The target is a DUF3343 domain-containing protein.

Target sequence: MNEYVIVFSSSFYTAAYARDRLLQAGINTNLMKTPAQLFGSCGYGITLITNEEGLERIKATLRQNQINWRAIFRLENERGILRYQAV

Starting nanobody, numbered sequentially along the chain: QVQLQESGGGLVQAGGSLRLSCAASGRIFIINIMGWFRKAPGKEREFVAAIRLSSGSTYYADSVKGRFAFSRDNAKNTVYLQMNSLKPEDTAVYYCVAIVIEGDYDRPTAIIFYWGQGTQVTVSS

The predicted pose of the binder on its target:
Amino acid sequence: MNEYVIVFSSSFYTAAYARDRLLQAGINTNLMKTPAQLFGSCGYGITLITNEEGLERIKATLRQNQINWRAIFRLENERGILRYQAV
Amino acid sequence: QVQLQESGGGLVQAGGSLRLSCAASGRIFIINIMGWFRKAPGKEREFVAAIRLSSGSTYYADSVKGRFAFSRDNAKNTVYLQMNSLKPEDTAVYYCVAIVIEGDYDRPTAIIFYWGQGTQVTVSS
């Protein structure tokens, strides 16, 4: 189980829509409370905790709903250093 | 690789002011963003304010806009958060953060957060 951040390059509407589509597919996510600008992006994102198989299901669901993302980061905690690794 | 030293917290009455300081040391030239988060008991850590060092652009949480102001002293590698019109709901541990963006700014390969130890701000009614 890992924490992921998915950043969209468009409006708040896109992140909220993505969350709603994922929820309808049985996948709970949270709107990102941290500005996406801290992740080198414009706009908004979502966060969740899942495994690698769950992440692939999320990507498939987003593609089926014509939702593009800018980046996906995996949170890695290396002895008190928080690193978000692009995946 | 980056160390952060916070100061300036304390006890203040509602309506009062405090100025938080955060001095960065170590590999300071890799830092892209400096900012502040806060954690109140029973609440999740929340974003407060940040500054992008290259452009000077600032970002504020809606709950603090107009009351908190960011500034910096590049000669001292220090950022400040001026907190005015303080309310009891501003009571929290305030953490300085330094953010390093690896790779291209528009297509980063990693984002690294360095955190300070936190400074307590208590606003009494």

All structures and binding outcomes here are computed predictions, and none has been measured.

## Mutant 1

Q: In the binder's CDR3, Ile99 touches target Leu38, Ala110 target Arg83, and Ile111 target Phe39 and Phe73. Is binding preserved with I99V, A110V and I111V?

A: Yes, predicted binding is essentially preserved, and the starting design remains the baseline. Val110 and Val111 keep those contacts, while Val99 only grazes Leu38. Small branched side chains apparently suffice.

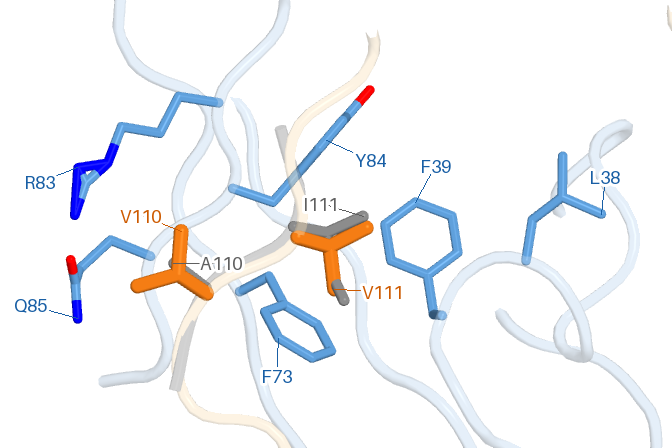
I111V and A110V near target Phe39, Phe73 and Arg83, with old side chains gray, new ones orange and target residues blue. In every panel, a dashed line is a polar contact in that particular model; the text follows the consensus of the predictions, so the two can differ.

## Mutant 2

Q: CDR1's Ile33 contacts target Leu38, while CDR3's Pro108 and Ala110 meet target Phe73 and Arg83. What follows from I33G, P108Y and A110V?

A: Predicted binding falls sharply, with no reliable complex. Since A110V is tolerated in mutant 1, suspicion falls on losing Ile33's side chain or Pro108's rigid ring.

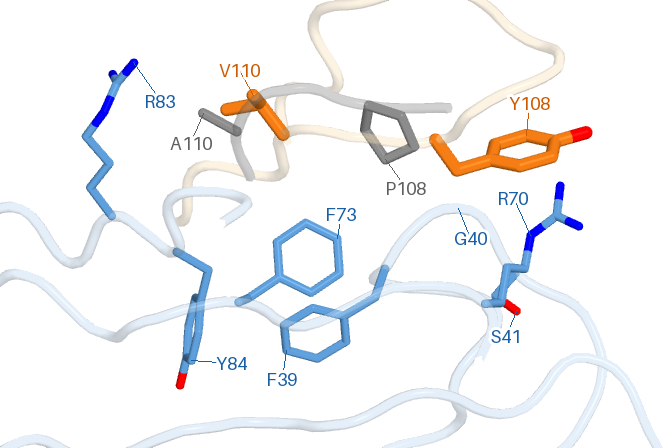
P108Y and A110V overlaid on the baseline pose, near target Phe73 and Arg83.

## Mutant 3

Q: In CDR3, Tyr105 brushes target Gln37 and Gly40, and Asp106's backbone hydrogen-bonds to target Arg70. Should Y105F and D106N improve the binder?

A: No, expect no meaningful change, so the baseline stays. Asn106 keeps the backbone bond, suggesting that the negative charge matters little.

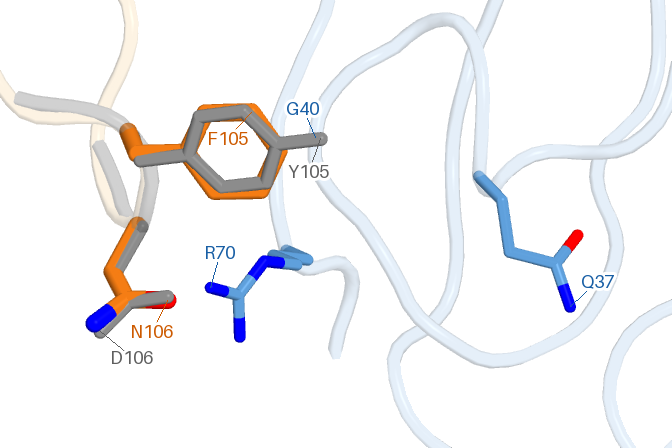
D106N and Y105F with target Gln37, Gly40 and Arg70.

## Mutant 4

Q: CDR2's Arg52 grazes target Gln37, Ile99 touches target Leu38, and Ile111 meets target Phe39 and Phe73. Is binding preserved with R52Y, I99L and I111Y?

A: No, it is predicted to decline. Tyr52 hydrogen-bonds to Gln37's backbone and Tyr111 adds target Gly40 and Tyr84, but binder Pro108 loses Phe73. The larger ring at 111 may crowd its neighbor.

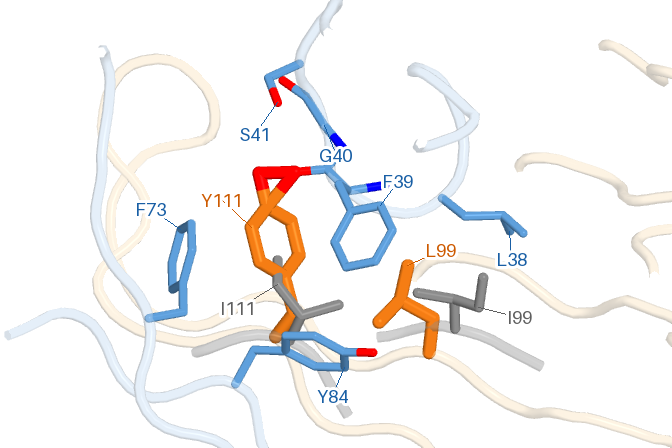
I111Y and I99L with target Leu38, Phe39, Phe73 and Tyr84.

## Mutant 5

Q: CDR2's Ser57 has no steady contact, Asp106 bonds to target Arg70, and CDR3's Phe113 rests against target Phe39 and Tyr84. What do S57T, D106P and F113A do?

A: Modelled binding drops steeply, and no dependable pose emerges. Alanine removes an aromatic contact and proline restricts the backbone, so either could be responsible.

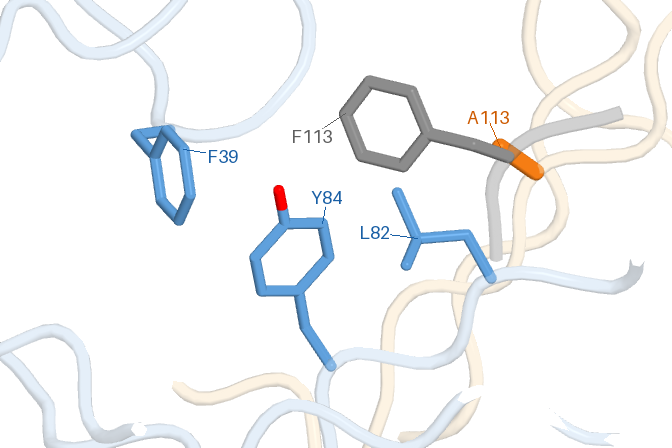
F113A with target Phe39, Leu82 and Tyr84.

## Mutant 6

Q: Asp106 bonds to target Arg70, Thr109's backbone to target Gln85 and Ala86, and Phe113 touches target Phe39 and Tyr84. Should D106P, T109L and F113L help?

A: No, expect a decline. Leu109 keeps its backbone bonds, but Pro106 loses the Arg70 bond and Leu113 misses Phe39. Binder Ile33 and Phe47 also leave target Leu38, suggesting a looser hydrophobic cluster.

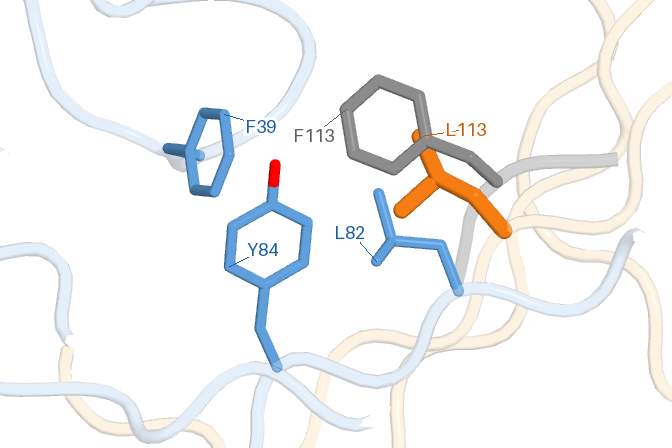
F113L beside target Phe39, Leu82 and Tyr84.

## Mutant 7

Q: CDR2's Tyr59 touches target Gln37, CDR3's Ile101 brushes target Gly40, and Ile111 meets target Phe39 and Phe73. Does binding survive Y59D, I101M and I111L?

A: No, the predicted loss is large, without a trustworthy pose. A charge at 59 or altered branching at 111 could be costly, but their effects cannot be separated.

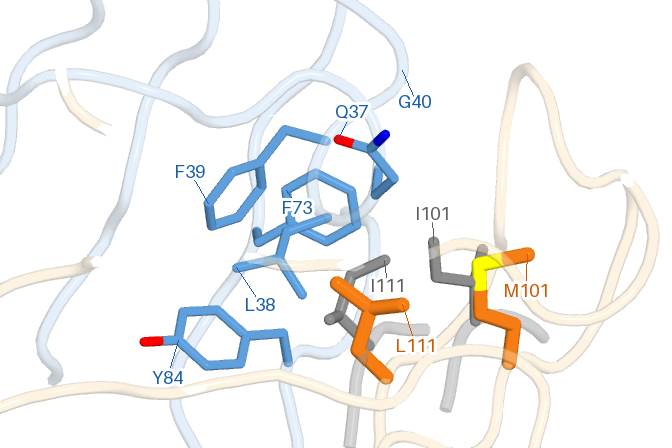
I111L and I101M with target Phe39, Gly40 and Phe73.

## Mutant 8

Q: Ile99 contacts target Leu38, and Ile111 target Phe39 and Phe73. What is the consequence of I99M and I111M?

A: Reduced binding is predicted. Both methionines keep those contacts, but framework Phe47 loses target Pro35 and framework Trp115 loses target Leu82. Longer, flexible chains may seat the binder less snugly than β-branched ones.

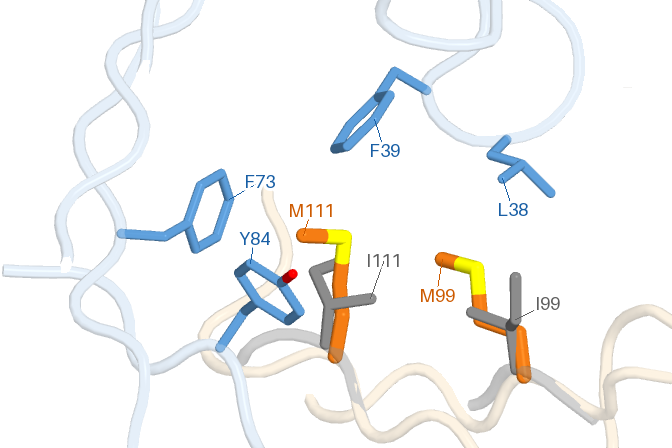
I111M and I99M with target Leu38, Phe39 and Phe73.

## Mutant 9

Q: Tyr105 brushes target Gln37 and Gly40, Ile112 lies against target Arg83, and Phe113 meets target Phe39 and Tyr84. Should Y105P, I112S and F113L improve matters?

A: No, weaker binding is expected. Ser112 hydrogen-bonds to Arg83, but Leu113 again misses Phe39, and binder Ile33 and Phe47 again lose target Leu38. The repetition suggests that position 113 needs its ring.

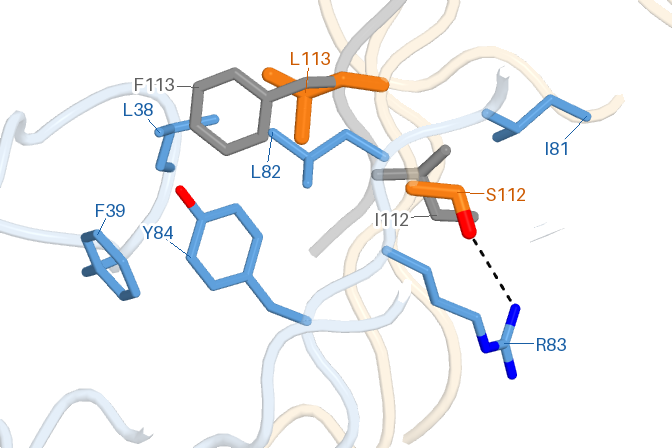
F113L and I112S with target Phe39, Arg83 and Tyr84.

## Mutant 10

Q: Thr109 bonds to target Gln85 and Ala86, Ala110 touches target Arg83, and Ile111 meets target Phe39 and Phe73. Is binding preserved with T109M, A110E and I111Y?

A: No, computed binding is greatly reduced, and the pose is uncertain. Glutamate near Arg83 looks attractive, but three larger side chains may disturb this stretch's backbone pairing with the target strand.

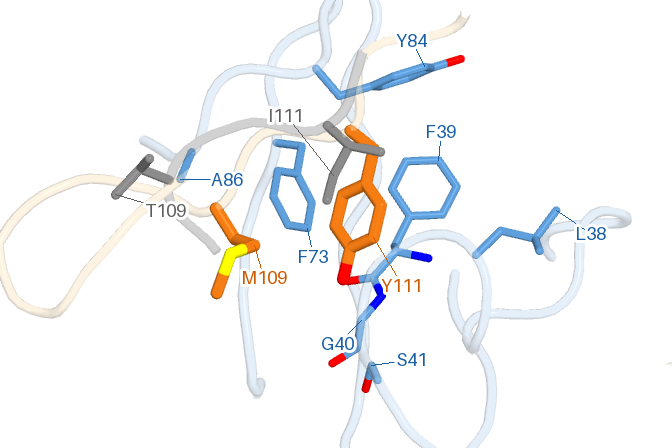
I111Y and T109M overlaid on the baseline pose, near target Phe39, Phe73 and Ala86.

## Mutant 11

Q: Tyr59 touches target Gln37, and Asp106's backbone bonds to target Arg70. What results from Y59L and D106Y?

A: Predicted binding is enhanced, and this becomes the baseline. Leu59 keeps Gln37 and adds target Pro35, a suitable nonpolar partner, while Tyr106 retains the backbone bond. The added packing may help, though neither edit is tested alone.

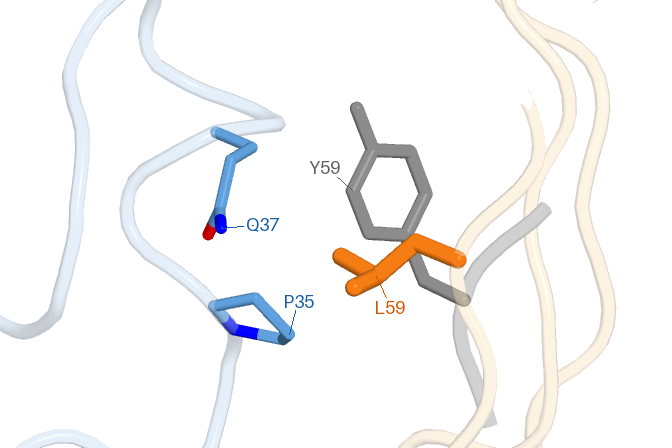
Y59L with target Pro35 and Gln37.

## Mutant 12

Q: Ile33 touches target Leu38, Pro108 target Phe73, and Ile111 target Phe39 and Phe73. Should I33L, P108L and I111A improve the binder?

A: No, expect a steep decline, with no credible pose. Both residues that cover Phe73 change, and alanine is probably too small to fill position 111.

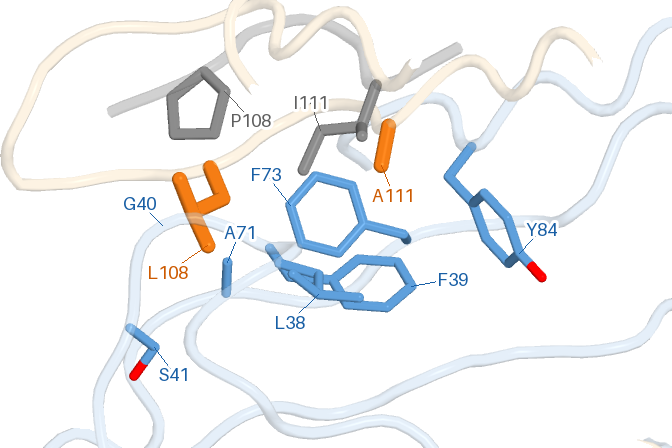
I111A and P108L overlaid on the baseline pose, near target Phe39 and Phe73.

## Mutant 13

Q: Ile99 contacts target Leu38, and Thr109's backbone bonds to target Gln85 and Ala86. Is binding preserved with I99W and T109S?

A: No, it is predicted to be much weaker. Ser109 keeps its bonds and Trp99 touches Leu38, but framework Phe37 loses Leu38 and binder Ala110 loses target Arg83. Tryptophan's bulk is the likelier cause.

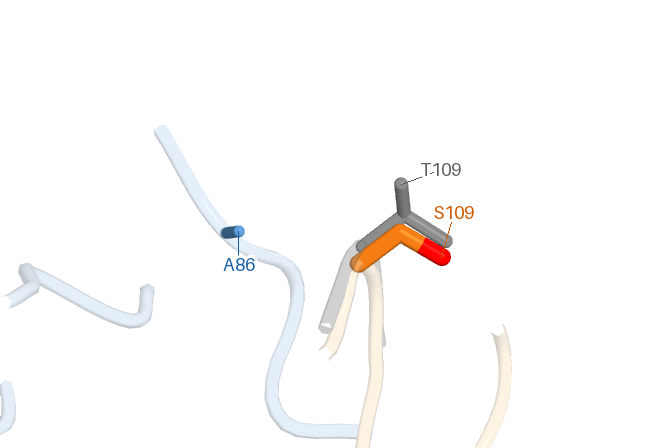
T109S beside target Ala86.

## Mutant 14

Q: Pro108 rests on target Phe73, and Ala110 on target Arg83 and Gln85. What do P108A and A110R do?

A: Modelled binding falls heavily, leaving no reliable pose. Arg110 could repel Arg83, and this is another large loss accompanying the replacement of Pro108.

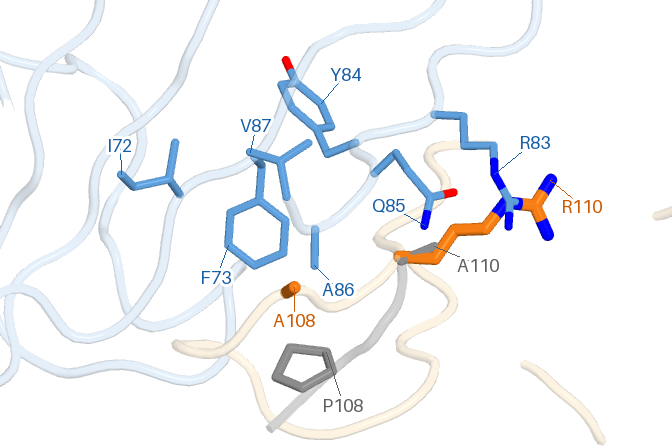
A110R and P108A overlaid on the baseline pose, near target Phe73, Arg83 and Gln85.

## Mutant 15

Q: Ile33 touches target Leu38, CDR3's Glu102 forms a salt bridge with target Arg83, and Tyr105 grazes target Gly40. Should I33L, E102A and Y105F help?

A: No meaningful change is expected, and the baseline stands. Leu33 only skims Leu38, while Ala102 and Phe105 make no steady contact. The salt bridge appears dispensable.

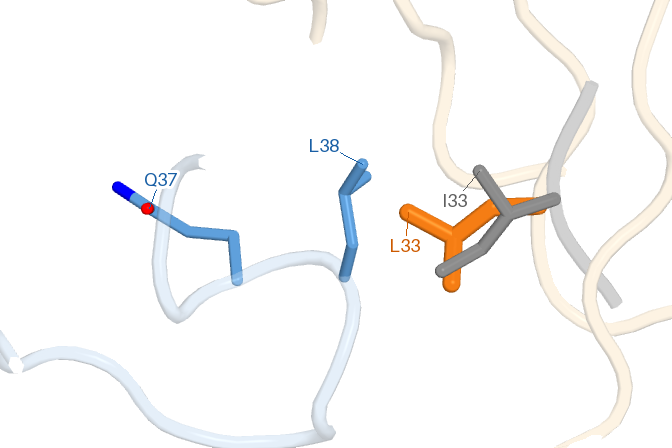
I33L with target Gln37 and Leu38.

## Mutant 16

Q: CDR3's Asp104 has no steady contact, Thr109 bonds to target Gln85 and Ala86, and Ile111 meets target Phe39 and Phe73. Is binding preserved with D104E, T109S and I111V?

A: Preserved and improved, by prediction, making this the baseline. The contacts are unchanged and do not explain the gain. Serine's success here further implicates I99W in mutant 13.

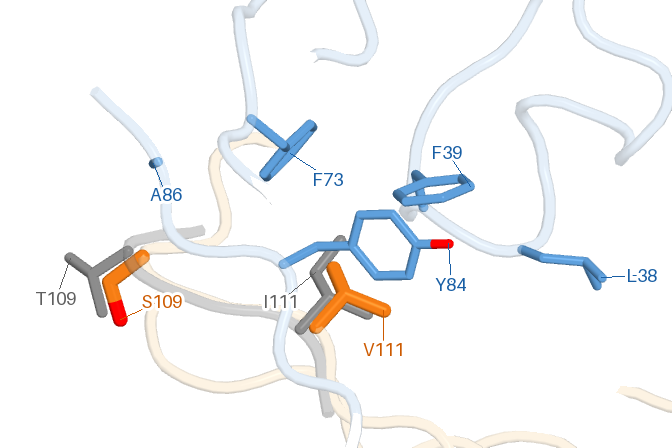
I111V and T109S with target Phe39, Phe73 and Ala86.

## Mutant 17

Q: CDR1's Ile28 and CDR3's Arg107 lack steady contacts, while Tyr105 touches target Gly40. What follows from I28T, Y105T and R107P?

A: Enhanced binding is predicted, and the edits are kept. Neither threonine makes steady contact, but Pro107 meets target Ala71. Binder Tyr106 trades its Arg70 bond for one to target Phe39's backbone and packs against target Gly40 and Ser41. Proline may stiffen the loop while the smaller Thr105 makes room.

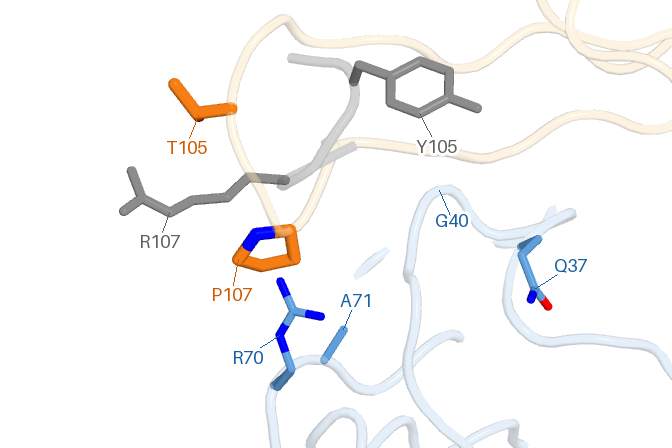
R107P and Y105T with target Gly40, Arg70 and Ala71.

## What the predictions favor

Mutant 17 is the best design, with a confidently modelled interface and far better predicted binding than the start. It carries I28T, Y59L, D104E, Y105T, D106Y, R107P, T109S and I111V.

Final sequence: QVQLQESGGGLVQAGGSLRLSCAASGRTFIINIMGWFRKAPGKEREFVAAIRLSSGSTLYADSVKGRFAFSRDNAKNTVYLQMNSLKPEDTAVYYCVAIVIEGETYPPSAVIFYWGQGTQVTVSS

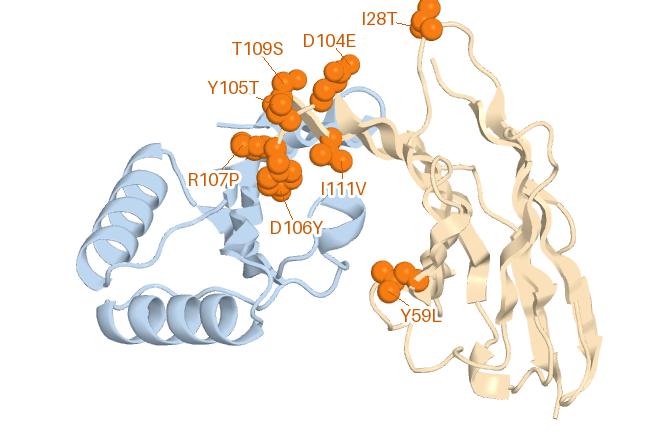
The final complex, with the target pale blue, the binder pale orange and side chains that differ from the start as orange spheres.

The predictions favor a CDR3 whose backbone at 109, 111 and 113 pairs with target Ala86, Tyr84 and Leu82. Around target Phe39 and Phe73, they favor proline at binder position 108, valine or isoleucine at 111 and phenylalanine at 113. Small residues suit 109 and 110.

Target Leu38 wants a hydrophobic surround from binder Ile33, Phe37, Phe47 and a compact, β-branched residue at 99. At the edges, binder Leu59, Tyr106 and Pro107 accompany predicted gains, although none is tested alone.

The predictions argue against bulky or long side chains at 99 and 111, alanine or leucine at 111 and 113, charge at 110, proline at 106, and replacing Pro108. These cautions come from combined edits, but together they suggest that this target rewards close hydrophobic fit and backbone pairing more than added bulk or charge.